User: Which surface does the binder cover on this inorganic diphosphatase from Chloroflexota?
Target sequence: MTDEPFAIDIVVEWPALTPQRYEWDEGTDRVVPVEREEKFQPPEHYGCVPRAFSAADGELLDVLLLRNDHPYRPGEHVRARLIGVLRRSDGDNKLVVVDPRRSTLTDVAQVEEERRAAMWRWFQRRHVLLRWEGPDAARAVLEDARRVWLLRAGRNEQPWPGSNTSTDSPRCGRLSSWR
Starting minibinder: QPSEAEKDRRDLARRARFAMARRGIIRPGDPDPANLPLPELLRLVLAKGLDHNYRRYQRFAAQ

In silico complex, binder last:
């Protein structure tokens, strides 16, 4: 089996242990800084999967890229390998990936217990149950999220100015293009 | 410099705009979330079924 069935393109949004969270804006193909500083920083690089919507929250599917020696930046695209998923009872599942140029891991079960525990603790919320699942379950989550994106691909337009358009000008006359 | 509450409002407004567009639930007459005060923004988020975003910010609805 090649890596192709588990290959996944991701965007790094919030590099591990850094103070500034960004979020990727698919409409402008850029990252946007989150205004509120977060008290706790991610133990592994946090990001999203382009063209994959989580049905649970209407946002791009979230992903953790395991740390290595490379200093990833917000907005950096990575061709990663899917190794597992942190399944959540609220449906807000988190994929786990590695950079195959810097890791031979194929299954999240191979990740050190302390690193898994750190990711678990960072996502722990009251009344939300967590469960690790392997790469086949993770691929099923990814495939469903890609299907949801395809069903909604023409609905990413926002009717208000200053969002997913190429024009930043106050002269934009198409502010009500959908009414 | 914006207050912490204004930072939360701005983050919520941006997230709500993205979520409404991605879910295809923008209707004629819907206000632009960027222009809403936080209480009205929270009401919109709840009305649109964006429960994840509502729960994250609901502690500010009591103000």

Advisor: It covers a largely charged patch of strands and loops. Its first helix lies along the target's Glu23 and Val32 to Arg36, its following loop meets target Trp160, and its third helix reaches target Glu38 and Asp57. All structures and outcomes here are predictions, with no binding measurements behind them.

User: How does the binder fare with glutamate 4 to tryptophan, arginine 10 to histidine and glycine 24 to aspartate?

Advisor: The calculation strongly disfavors this candidate. Binder Glu4 had a salt bridge with target Arg36, which tryptophan cannot form, and binder Arg10 lay against target Glu35. No reliable placement emerges, so new contacts are unknown.

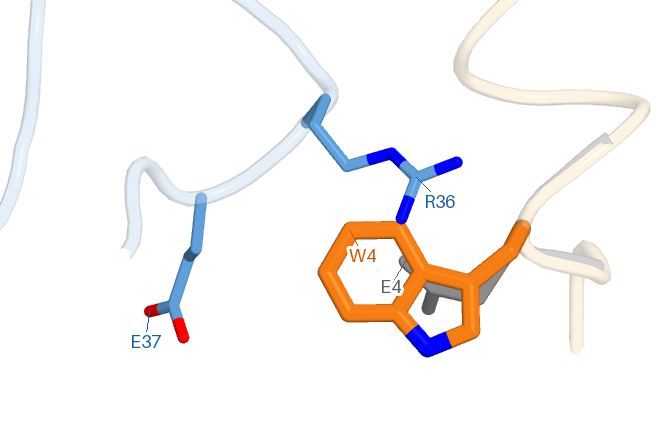
Glutamate 4 to tryptophan overlaid near target Arg36, with the old side chain gray, the new orange and target residues blue. Throughout, dashed lines are the polar contacts of just the one model drawn; the discussion ignores those that don't recur across predictions.

User: What about arginine 10 to leucine, arginine 17 to isoleucine and glycine 24 to asparagine?

Advisor: These are strongly disfavored, with no dependable pose. The arginines rested on target Glu35 and Trp160, and shorter, uncharged replacements may suit neither.

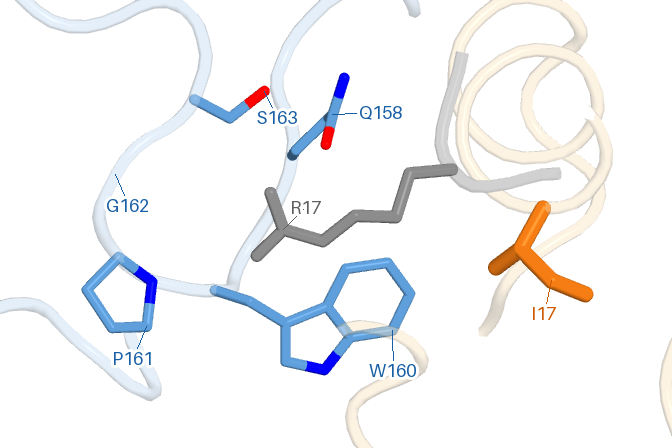
Arginine 17 to isoleucine overlaid near target Trp160.

User: And phenylalanine 18 to arginine, asparagine 53 to arginine, arginine 56 to lysine and phenylalanine 60 to arginine?

Advisor: The calculation favors this set, making it the best design so far. Binder position 18 trades contact with target Asp25 for salt bridges to Glu23 and Glu59. Position 53, formerly grazing target Glu59, bridges to Asp57, Asp62 and Asp92. Binder Lys56 keeps the bridge to target Glu38, while position 60 presses on target Arg36 despite their like charges. The pose shifts, adding backbone hydrogen bonds with target Gln158. Matching acidic residues plausibly helps, though no mutation can be credited alone.

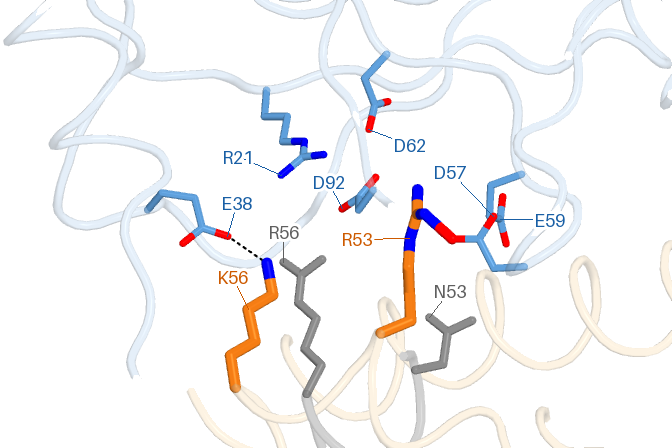
Asparagine 53 to arginine and arginine 56 to lysine, with target Glu38, Asp57, Asp62 and Asp92.

User: From there, glutamate 4 to valine, aspartate 11 to tyrosine, alanine 19 to leucine and isoleucine 26 to valine?

Advisor: The combination is heavily disfavored, and its placement is uncertain. Valine cannot keep the salt bridge to target Arg36, and bulky tyrosine replaces an aspartate that hydrogen-bonded to the backbone of target Glu35 and Arg36.

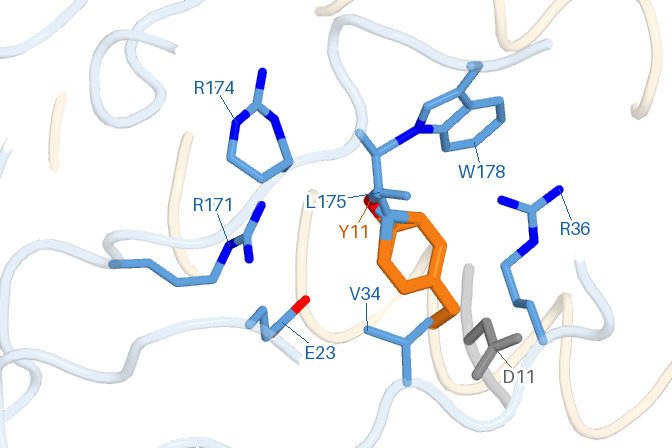
Aspartate 11 to tyrosine near target Val34 and Arg36.

User: Aspartate 8 to glutamine alone?

Advisor: It is strongly disfavored, leaving no trustworthy pose. Binder Asp8 formed a salt bridge with target Arg36. Glutamine is polar but neutral, so the charge probably matters.

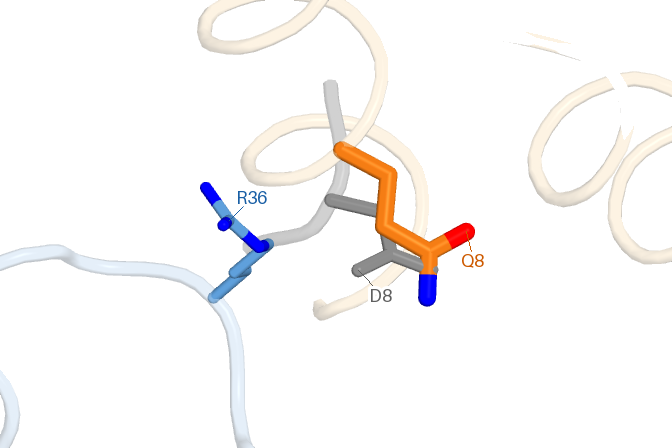
Aspartate 8 to glutamine beside target Arg36.

User: What does arginine 23 to aspartate do?

Advisor: The calculation disfavors it by a wide margin. The arginine only brushed target Asp57 and Arg152, whereas aspartate bridges to Arg152. However, the binder shifts: its Arg10 leaves target Glu35, and its Asp11 loses the hydrogen bond to that residue's backbone. Those losses seem to outweigh the gain.

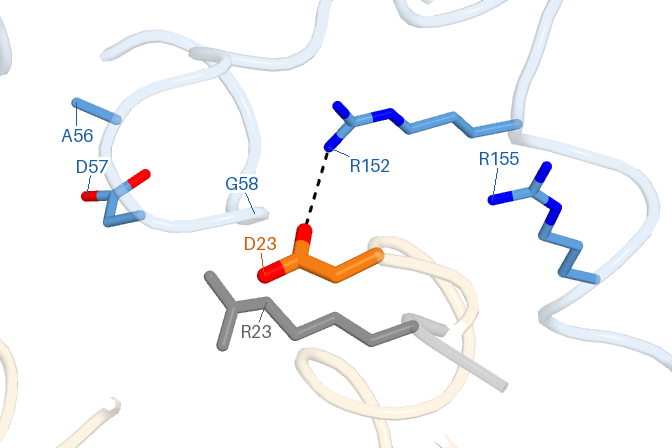
Arginine 23 to aspartate near target Asp57 and Arg152.

User: Arginine 10 to glutamine, alanine 21 to phenylalanine, isoleucine 26 to methionine and arginine 60 to alanine?

Advisor: Together they are strongly disfavored, and the binder's position becomes unclear. Binder Arg10 had a salt bridge with target Glu35, the backbones of binder Ala21 and Ile26 bonded to target Gln158, and binder Arg60 touched target Arg36. Any of these could be disturbed.

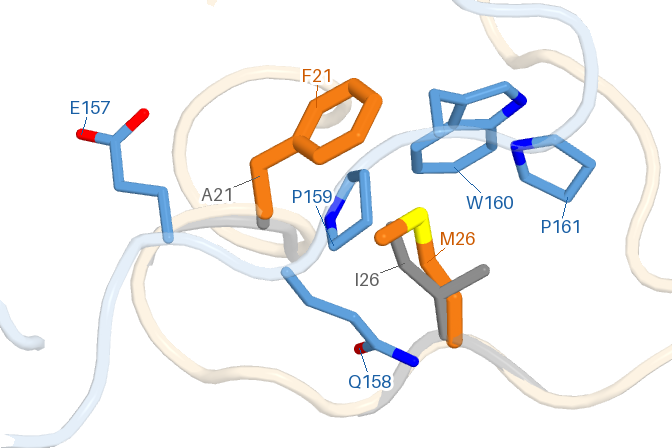
Alanine 21 to phenylalanine and isoleucine 26 to methionine, overlaid near target Gln158 and Trp160.

User: And arginine 23 to lysine?

Advisor: This is favored by the calculation and becomes the best design so far. Lysine sits near target Arg152, a like charge the arginine only grazed, and binder Arg53 loses its bridge to target Asp57. The contacts do not explain the improvement.

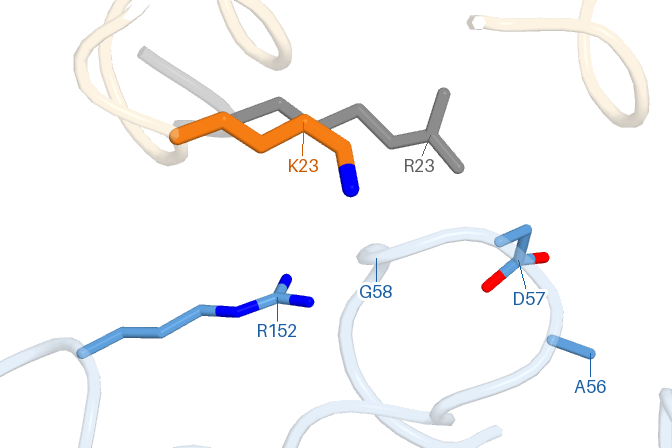
Arginine 23 to lysine near target Asp57 and Arg152.

User: How about arginine 17 to isoleucine, alanine 21 to leucine, isoleucine 26 to leucine and aspartate 32 to tryptophan?

Advisor: The calculation strongly disfavors them, finding no convincing pose. All four positions bordered target Gln158 or Trp160, so extra hydrophobic side chains there appear insufficient to secure that loop.

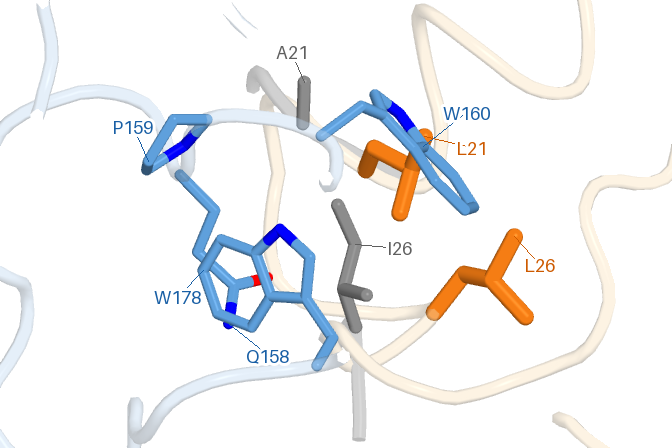
Isoleucine 26 to leucine and alanine 21 to leucine, overlaid near target Gln158 and Trp160.

User: Aspartate 11 to glutamate, histidine 52 to aspartate and arginine 60 to serine?

Advisor: This candidate is sharply disfavored and cannot be placed reliably. It lengthens the side chain bonded to the target's backbone at Glu35 and Arg36, changes the histidine touching target Asp57, and removes a salt bridge to target Glu38. Their separate effects are unresolved.

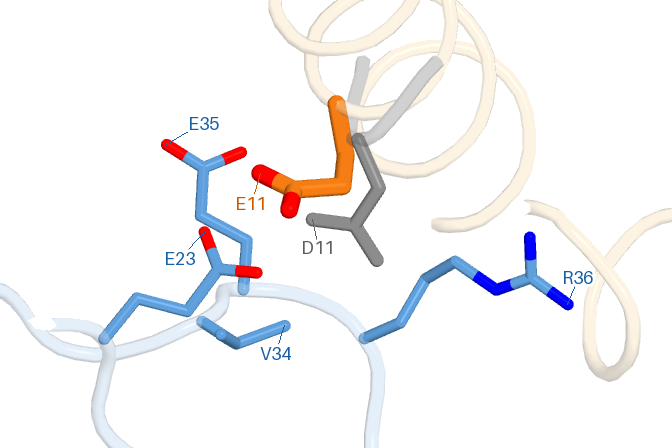
Aspartate 11 to glutamate near target Glu35 and Arg36.

User: Arginine 17 to isoleucine by itself?

Advisor: Even alone it is strongly disfavored, with no settled pose. Arginine lay against target Trp160; its long, positive side chain can cover an aromatic ring in a way short, branched isoleucine probably cannot.

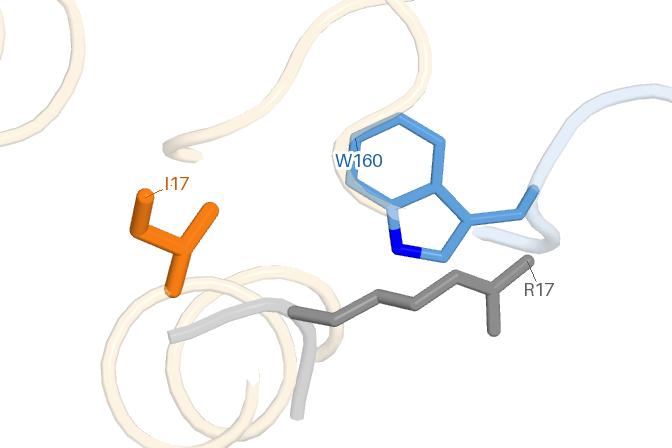
Arginine 17 to isoleucine overlaid beside target Trp160.

User: And just arginine 10 to histidine?

Advisor: The calculation strongly disfavors it, and the placement turns uncertain. Histidine is shorter and mostly neutral, so it likely cannot keep the salt bridge to target Glu35.

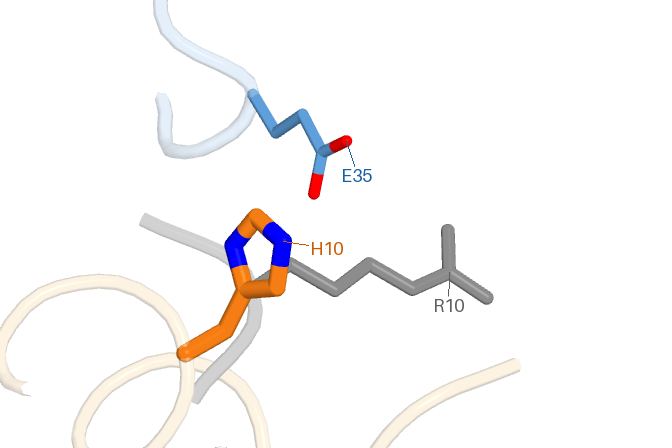
Arginine 10 to histidine beside target Glu35.

User: Lysine 7 to leucine, alanine 21 to arginine, isoleucine 26 to glycine and histidine 52 to aspartate?

Advisor: The group is heavily disfavored, with no credible pose. Binder Lys7 rested on target Glu35 and Arg36, binder Ala21 and Ile26 met target Gln158, and binder His52 touched target Asp57. The cause cannot be singled out.

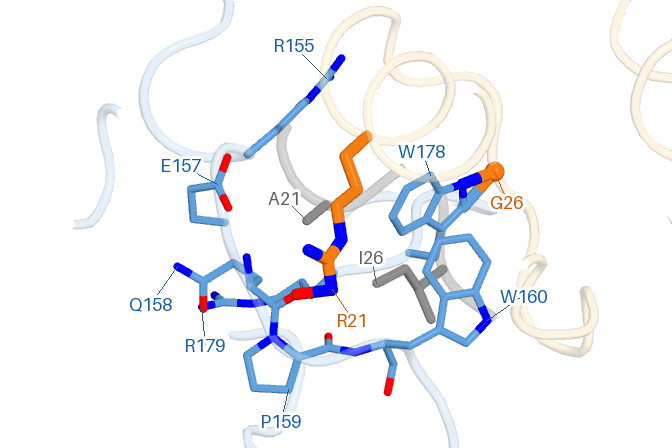
Alanine 21 to arginine and isoleucine 26 to glycine near target Gln158 and Trp160.

User: Aspartate 8 to glycine, alanine 21 to asparagine, proline 31 to leucine and arginine 60 to leucine?

Advisor: These are strongly disfavored by the calculation, which yields no dependable placement. Salt bridges to target Arg36 and Glu38 become impossible, and glycine may loosen the first helix.

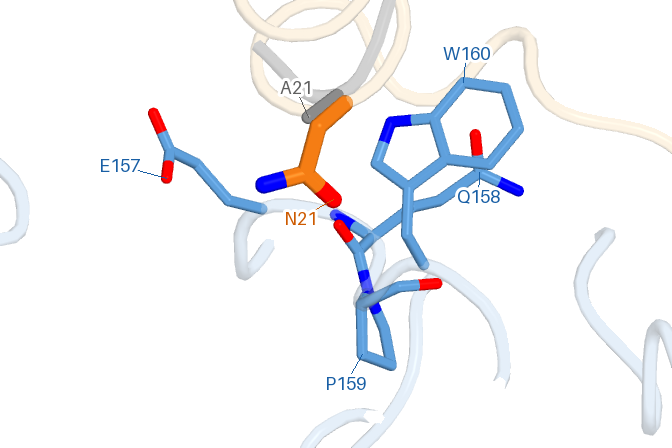
Alanine 21 to asparagine overlaid near target Gln158.

User: What happens with arginine 18 to alanine?

Advisor: It is strongly disfavored, and no clear pose remains. Alanine cannot bridge to target Glu23 and Glu59, suggesting that this arginine is an anchor.

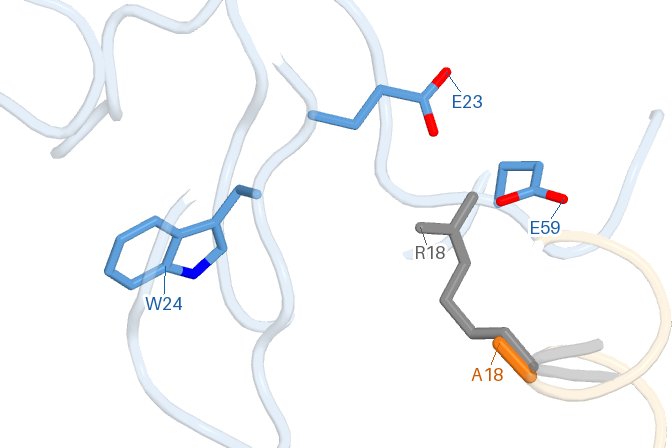
Arginine 18 to alanine overlaid near target Glu23 and Glu59.

User: Glycine 24 to alanine?

Advisor: The calculation strongly disfavors it. Glycine skimmed target Gln158; alanine contacts target Arg152 in a shifted pose. Binder Arg53 swaps target Glu59 for Asp57, and binder Arg60 leaves target Arg36. The loop may need glycine's flexibility.

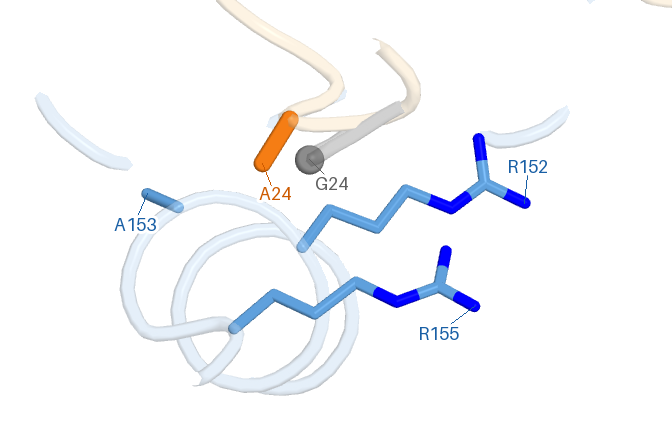
Glycine 24 to alanine near target Arg152, with the old binder overlaid on the new pose.

User: Lysine 23 to arginine, isoleucine 26 to glycine and histidine 52 to aspartate?

Advisor: This candidate is favored and becomes the best design so far. The restored arginine rests on target Gly58, rather than near Arg152. Glycine gives up isoleucine's contacts with target Gln158 and Trp178 and only brushes Trp160, while binder Asp52 sits near the like charge of target Asp57. The pose shifts, bringing binder Arg17 against target Gly162 and giving binder Arg22 a salt bridge to target Glu26. That repositioning may explain the gain, but no mutation is isolated.

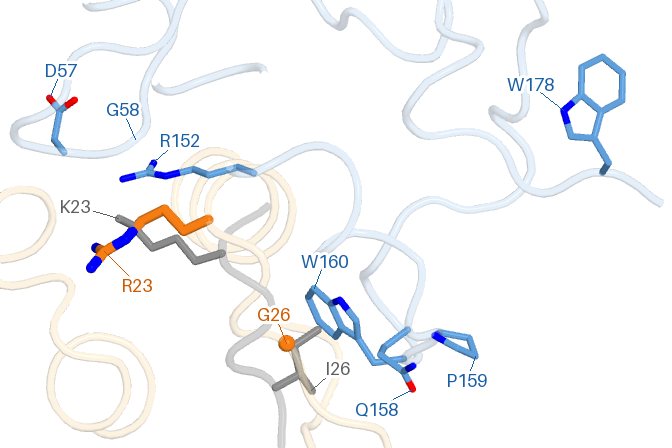
Lysine 23 to arginine and isoleucine 26 to glycine, with target Gly58, Arg152 and Trp160.

User: And aspartate 11 to glutamate on that design?

Advisor: Strongly disfavored, with no reliable pose. The charge is unchanged, so the extra length probably spoils the hydrogen bonds to the backbone of target Glu35 and Arg36.

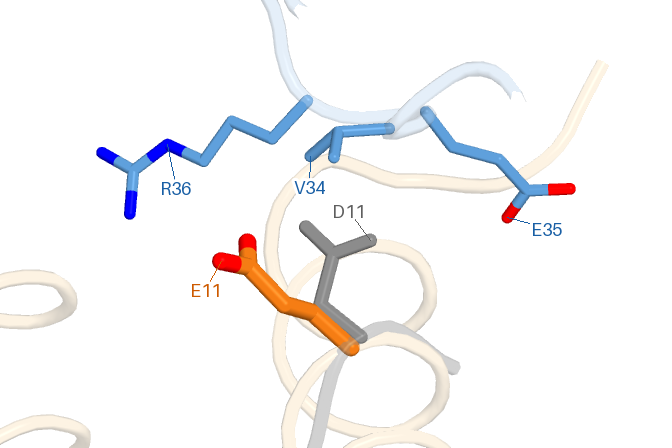
Aspartate 11 to glutamate beside target Val34, Glu35 and Arg36.

User: Which design is best overall, and what does this target want?

Advisor: The best carries phenylalanine 18 to arginine, isoleucine 26 to glycine, histidine 52 to aspartate, asparagine 53 to arginine, arginine 56 to lysine and phenylalanine 60 to arginine. The calculation strongly favors it over the start and models its interface confidently.
Final sequence: QPSEAEKDRRDLARRARRAMARRGIGRPGDPDPANLPLPELLRLVLAKGLDDRYRKYQRRAAQ

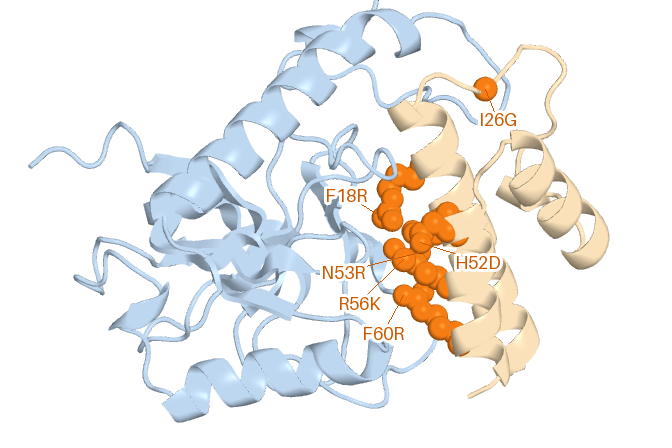
The final complex, target pale blue and binder pale orange, with side chains differing from the start as orange spheres.

The predictions favor a first helix that matches the target's charges. Binder Asp8 pairs with target Arg36, short Asp11 fits the neighboring target backbone, and binder Arg10 meets target Glu35. Binder Arg18 bridges target Glu23 and Glu59, while binder Arg17 reaches the target's Trp160 loop. Single mutations at each of these positions are strongly disfavored. Binder Arg14, Arg15, Arg22 and Arg53 add salt bridges to the acidic patch, though none is changed alone.

In the binder, the predictions favor glycine at 24 and arginine or lysine over aspartate at 23. They argue against neutralizing the charged anchors, lengthening Asp11, or trading Arg17 for a branched hydrophobic side chain.